The target was a bacterial acyl carrier protein.

Target sequence: MNNRMKYNKVFTTLFNINDSQLNEDFTFNNVENWDSIVHLSLITELEYTFNIMFETEDILSFGSYENGMRILEKYEISFNDV

Starting nanobody, numbered sequentially along the chain: QVQLVESGGGLVQAGGSLRLSCAASRSDVDIWIMGWYRQAPGKQRELVADIRSTGRARYADSVKGRFTIARDNAKNTAYLQMNSLKPEDTAVYYCNALLPEDELELLWGQGTQVTVSS

Predicted structure:
């Protein structure tokens, strides 16, 4: 399973949604059930999935599905694969 | 309101040890991440170590093998055991805590001085 598929699965499982809902508009401000408790779960699951530990500032600035991938690239997780 | 109270700083000879403590003023709140940062004169504040509520920890490369972070979740207290201290470890050490309440809240302590003399 490539990095994009792993990333998407964390979101679809946690938010109980499908891949078609994952786009640039999937943001903390737009998604009603994305509260701080869900955010903690999201960050925790991403840390285990990619075997990383986010800097606190990256947790606070995560913001969206799209921006999360940009943040993960600073942890050497690439999303430009097949 | 939650406040962080730091203790355990001081003056110590090179090669010596200190144990820093950071206690939250309430034990009935959830704290996701507790961390220690330091700032030496003329330098930017840097991460020393942090620890998740699960016990998963990370360390700056400069302190690996010498410092150990631990936490007591029942007391909402984090500890930084500092061994084999060097003059380069001289800094103000700050505790912080990330709380997952309604909105994520980052709290900082006031800092405690650690001075390592040769």
């Amino acid at each position: 399973m490539n990095n994009r598929m792993k990333y998407n699965k964390v979101f679809t499982t946690l938010f109980n949604i499908n891949d078609s809902q994952l786009n640039e508009d999937f943001t903390f401000n737009n998604v009603e059930n994305w509260d701080s408790i869900v955010h903690l779960s999201l960050i925790t699951e991403l840390e285990y999935t990619f075997n990383i530990m986010f800097e606190t500032e990256d947790i606070l600035s995560f913001g969206s599905y799209e921006n999360g991938m940009r943040i993960l690239e600073k942890y050497e997780i690439s999303f430009n694969d097949v | 309101q939650v406040q962080l109270v730091e203790s355990g700083g001081g003056l110590v000879q090179a090669g010596g040890s200190l144990r820093l403590s950071c206690a939250a003023s309430r034990s009935d709140v959830d704290i996701w991440i507790m961390g220690w940062y330091r700032q030496a004169p003329g330098k930017q504040r840097e991460l020393v170590a942090d620890i998740r509520s699960t016990g998963r920890a990370r360390y700056a490369d400069s302190v690996k093998g010498r410092f150990t972070i631990a936490r007591d979740n029942a007391k909402n207290t984090a500890y930084l055991q500092m061994n084999s201290l060097k003059p380069e470890d001289t800094a103000v050490y700050y505790c912080n805590a990330l709380l997952p309440e309604d909105e994520l809240e980052l709290l900082w302590g006031q800092g405690t001085q650690v001075t390592v003399s040769s």

All structures here were predicted, and every outcome came from scoring their interfaces rather than from measurement.

## Round 1: R52S/L98F

R52S/L98F was far inferior to the starting nanobody by the score. In CDR2, R52 had formed a salt bridge with target E47, lain against M53 and hydrogen-bonded to the F54 backbone, while L98 in CDR3 had rested on target I59. The variant had no reliable predicted pose. Serine lacks arginine's reach and charge, but either edit could have been responsible.

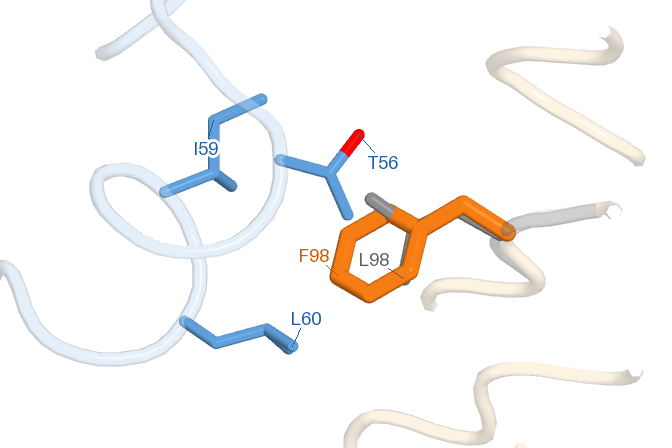
L98F near target T56, I59 and L60, with the variant overlaid on the earlier pose (old side chain gray, new orange, target blue). Dashes in these pictures mark polar contacts in a single prediction; a bond that most other predictions lack is treated as absent in the text.

## Round 2: I33T

I33T proved superior by the score and became the parent sequence. In CDR1, I33 had grazed target T56 and I59, whereas the smaller, polar threonine grazed only T56. Elsewhere, binder L104 gained contact with target L40, and binder P100 lost a backbone hydrogen bond to target S36. These shifts did not clearly explain the gain.

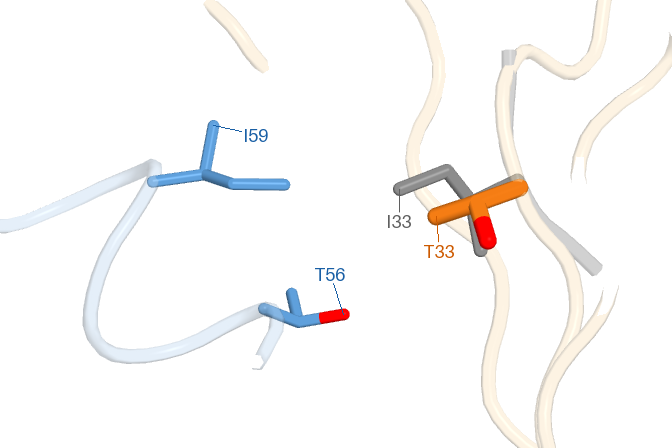
I33T beside target T56 and I59.

## Round 3: R52H

By the score, R52H was far inferior to the parent sequence. No dependable pose emerged. Histidine is shorter than arginine and mostly uncharged at neutral pH, so it probably could not bridge to target E47 while also bonding to the F54 backbone.

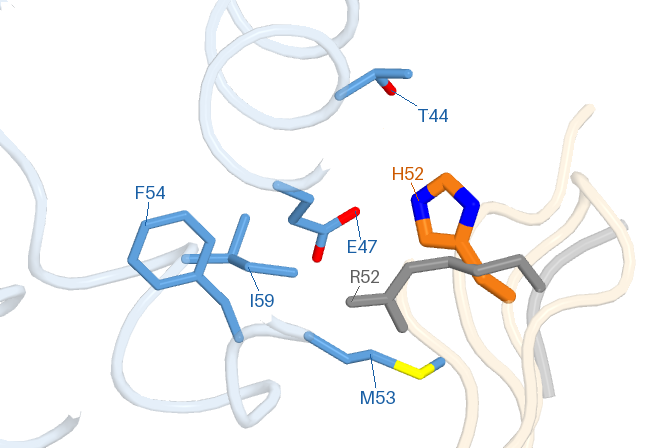
R52H with target T44, E47, M53, F54 and I59.

## Round 4: R58F/L98Y

The score rated R58F/L98Y far inferior. R58 in CDR2 had hydrogen-bonded to the backbone of target loop residues M53 and F54, which a phenylalanine side chain cannot do. Tyrosine also added bulk where L98 had met target I59. With no trustworthy pose, the two effects could not be separated.

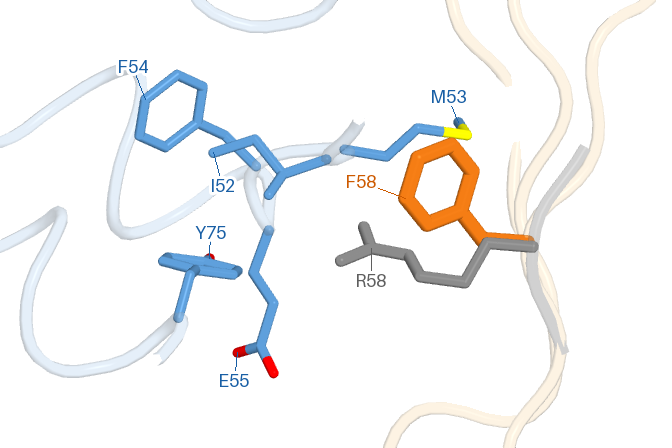
R58F near target I52, M53, F54, E55 and Y75, with the variant overlaid on the earlier pose.

## Round 5: W32F/S53F

W32F/S53F was superior by the score, and both edits entered the parent sequence. In CDR1, F32 covered the same hydrophobic target residues as tryptophan had: L40, I43 and I59. Binder position 53, in CDR2, made no consistent contact before or after. Binder L104 gained contact with target H39, while binder D102 lost a backbone hydrogen bond to target S36. The smaller ring may have fitted better, but neither edit was tested alone.

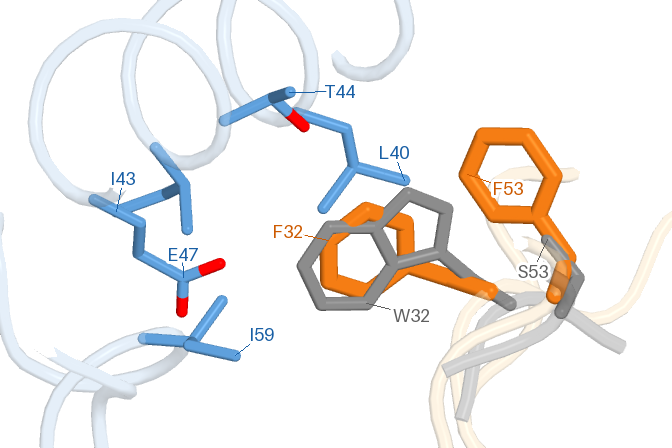
W32F/S53F with target L40, I43, T44, E47 and I59.

## Round 6: R52K

R52K came out far inferior by the score. Lysine kept the salt bridge with target E47 and the contact with M53, but lost the hydrogen bond to the F54 backbone. Positive charge alone therefore seemed insufficient. Arginine's branched guanidinium group can engage several partners at once, which probably mattered here.

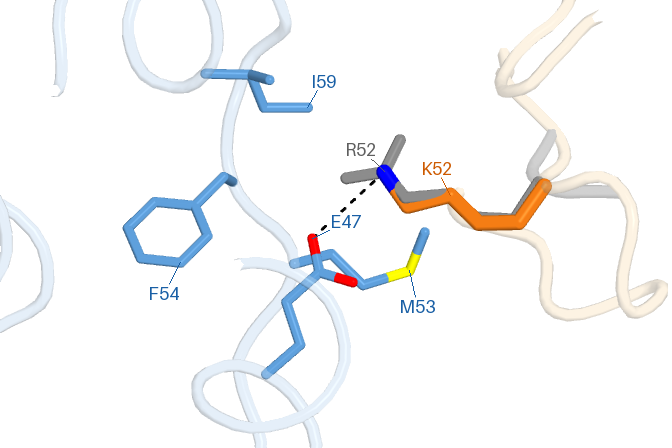
R52K with target E47, M53, F54 and I59.

## Round 7: T33M/D50P

With T33M/D50P, the design was far inferior by the score. Binder positions 33 and 50 had only brushed the target, but methionine now lay against target T56 and proline against target M53. Binder R56 also gained a hydrogen bond to target N51. However, binder F32 lost target I59, and binder R58 lost its bonds to the target's M53 and F54 backbone. The new contacts apparently came at the expense of more valuable ones.

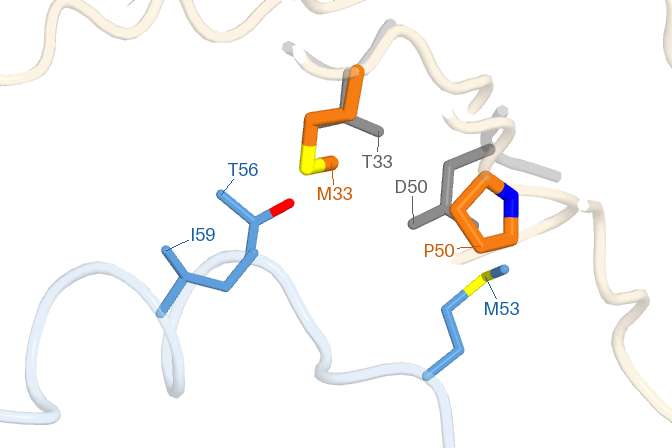
T33M/D50P with target M53, T56 and I59.

## Round 8: D102T

D102T was about level with the parent sequence by the score and was not kept. Aspartate at this CDR3 position had skimmed target S36, and the threonine variant made a backbone hydrogen bond to it. That bond brought no evident gain in predicted binding.

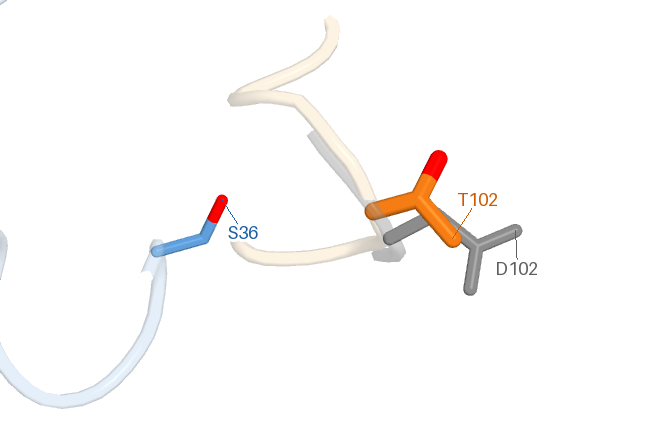
D102T beside target S36.

## Round 9: R52G/L104R

R52G/L104R scored as far inferior. Glycine removed the side chain that had held target E47 and F54. Arginine put a charge where L104, in CDR3, had nestled against target S36, H39, L40 and L60, a largely nonpolar site. No reliable pose was found, and because edits at 52 had been so damaging alone, the cost of L104R remained unknown.

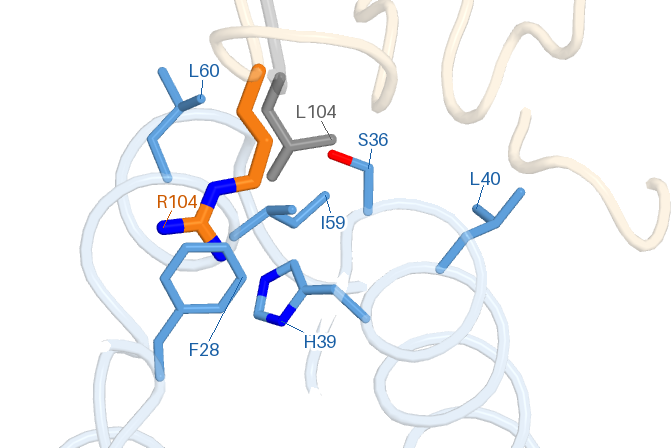
L104R with target F28, S36, H39, L40, I59 and L60.

## Round 10: E101G

The score found E101G superior, and it joined the parent sequence. In the preceding design, this CDR3 glutamate had made no lasting target contact, whereas glycine formed a backbone hydrogen bond to target S36. Binder P100 also settled against S36, and binder R56 bonded to target N51. Glycine's flexibility may have let the loop approach more closely, and shedding a negative charge near an acidic protein may also have helped.

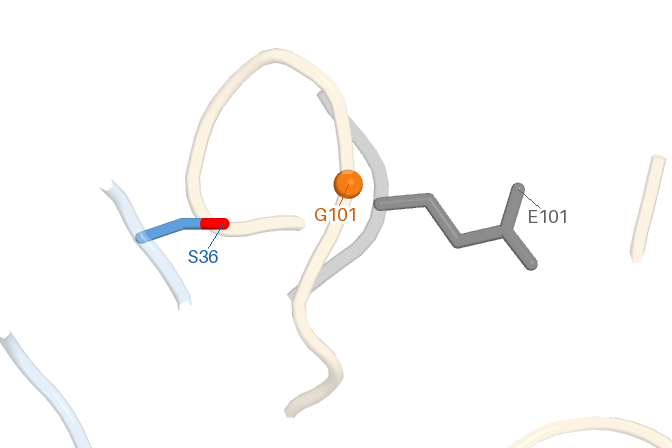
E101G beside target S36.

## Round 11: P100I

P100I left the score essentially unchanged and was not carried forward. Proline in CDR3 had touched target S36 and L40, and isoleucine kept only L40. Binder D102 gained a backbone hydrogen bond to S36, perhaps compensating. Proline's rigid ring thus seemed dispensable when another nonpolar side chain replaced it.

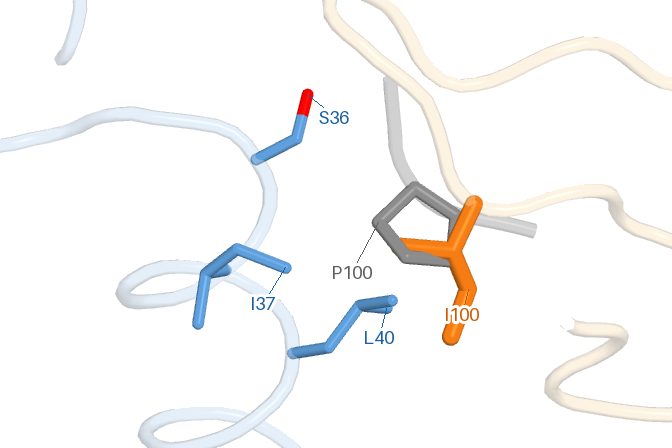
P100I with target S36, I37 and L40.

## Round 12: D50N/P100D

D50N/P100D was inferior by the score. Binder D50 had grazed target M53, and asparagine grazed F54 and T56 as well. Aspartate at 100 lost target S36 and placed a charge against hydrophobic L40. Binder L98 gained contact with target T56, but binder R58 lost its bond to the target's F54 backbone. Either the misplaced charge or the lost bond could have contributed.

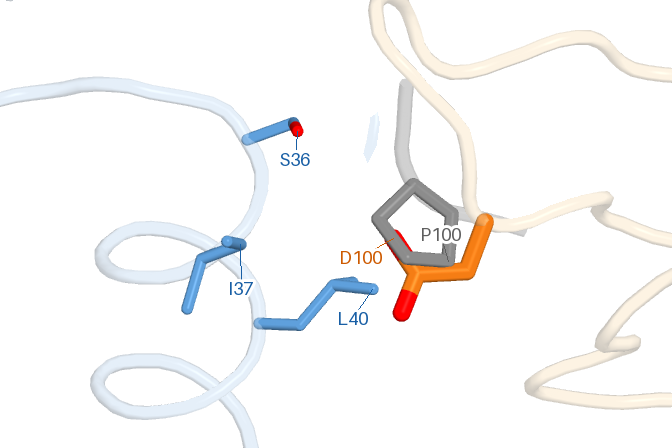
P100D with target S36, I37 and L40.

## Round 13: R52L

By the score, R52L was far inferior, and the model gave no convincing pose. Leucine might suit target M53, but its side chain can neither pair with E47 nor bond to the F54 backbone. Like the other replacements at 52, it offered only part of arginine's chemistry at best.

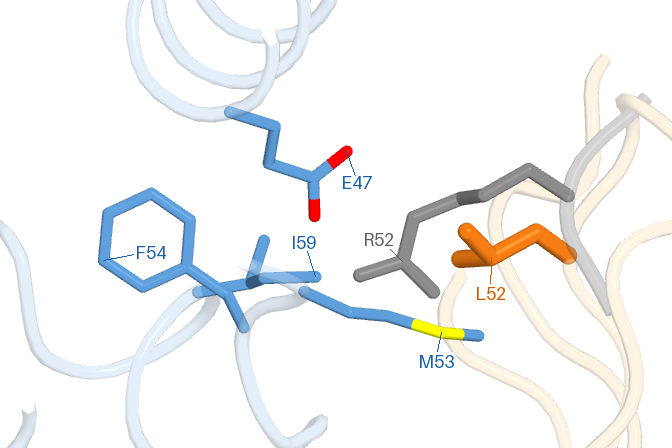
R52L with target E47, M53, F54 and I59.

## Round 14: D50E

D50E roughly tied with the parent sequence on the score and was set aside. Where aspartate had scarcely reached target M53, the longer glutamate lay against it and hydrogen-bonded to target T56. Binder R58 lost its bond to the target's F54 backbone, so the changes may have cancelled. Every variant altering position 50 had lost that bond.

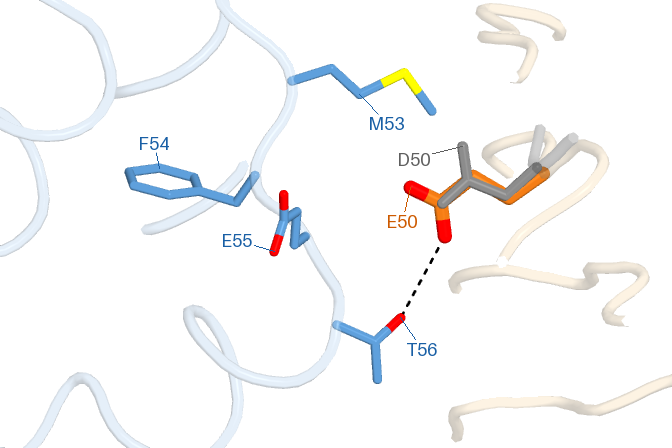
D50E with target M53, F54, E55 and T56.

## Round 15: F32L/R58K

The pair F32L/R58K was far inferior by the score. Leucine at 32 retained target L40 but lost I43 and I59. Lysine at 58 preserved arginine's contact with target M53 and its bonds to the M53 and F54 backbone. The contacts pointed to the missing aromatic ring as the likelier cause, although no variant isolated it.

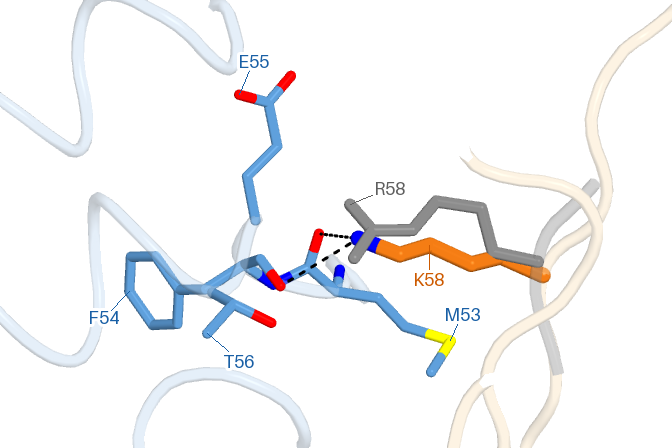
R58K with target M53, F54, E55 and T56.

## Round 16: G101N

G101N was inferior to the parent sequence by the score. Asparagine kept the backbone hydrogen bond to target S36, but binder P100 lost S36, binder L104 lost target L60, and binder R56 lost its bond to target N51. Glycine's advantage thus seemed to lie in how the loop could settle, beyond its own bond or lack of charge.

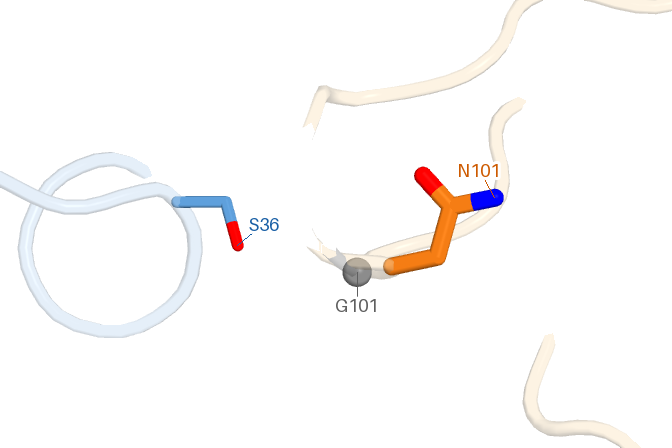
G101N beside target S36.

## What the target favors

The best design came from round 10 and carried W32F/I33T/S53F/E101G. It was far superior to the starting nanobody by the score, with a confidently predicted interface.

Final sequence: QVQLVESGGGLVQAGGSLRLSCAASRSDVDIFTMGWYRQAPGKQRELVADIRFTGRARYADSVKGRFTIARDNAKNTAYLQMNSLKPEDTAVYYCNALLPGDELELLWGQGTQVTVSS

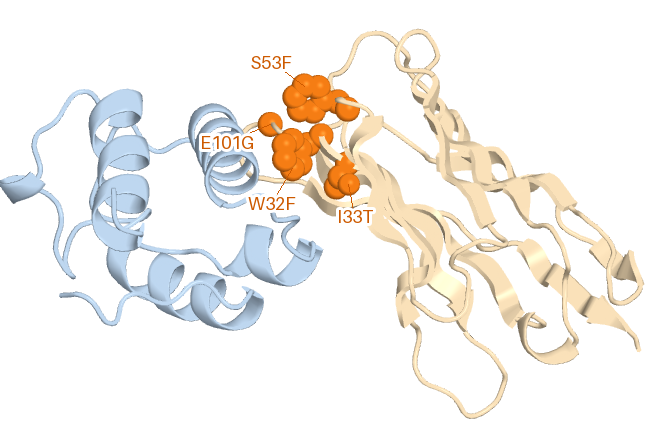
The final complex, with the target pale blue, the binder pale orange and side chains that differ from the start as orange spheres.

The predictions favor a binder that grips the target's N51–F54 loop with hydrogen bonds and covers the neighboring helices with nonpolar side chains. The clearest requirement is arginine at binder position 52, linking target E47 to the F54 backbone. Binder R56 and R58 add further bonds to that loop, so side chains able to donate hydrogen bonds appear to suit both positions.

On the helices, the models favor an aromatic residue at binder position 32, spanning target L40, I43 and I59. Binder leucines 98, 104 and 106 extend the coverage to target I59, H39, L60 and T56, though none was edited alone. Near target S36, they favor glycine at binder position 101 and accept proline or isoleucine at 100. Threonine is preferred to isoleucine at 33.

Above all, the predictions argue against replacing R52, even with lysine. Evidence from paired edits also cautions against a smaller, nonaromatic residue at 32, aromatic bulk at 98, charge at 100 or 104, and new contacts that disturb R58's hold on the target backbone.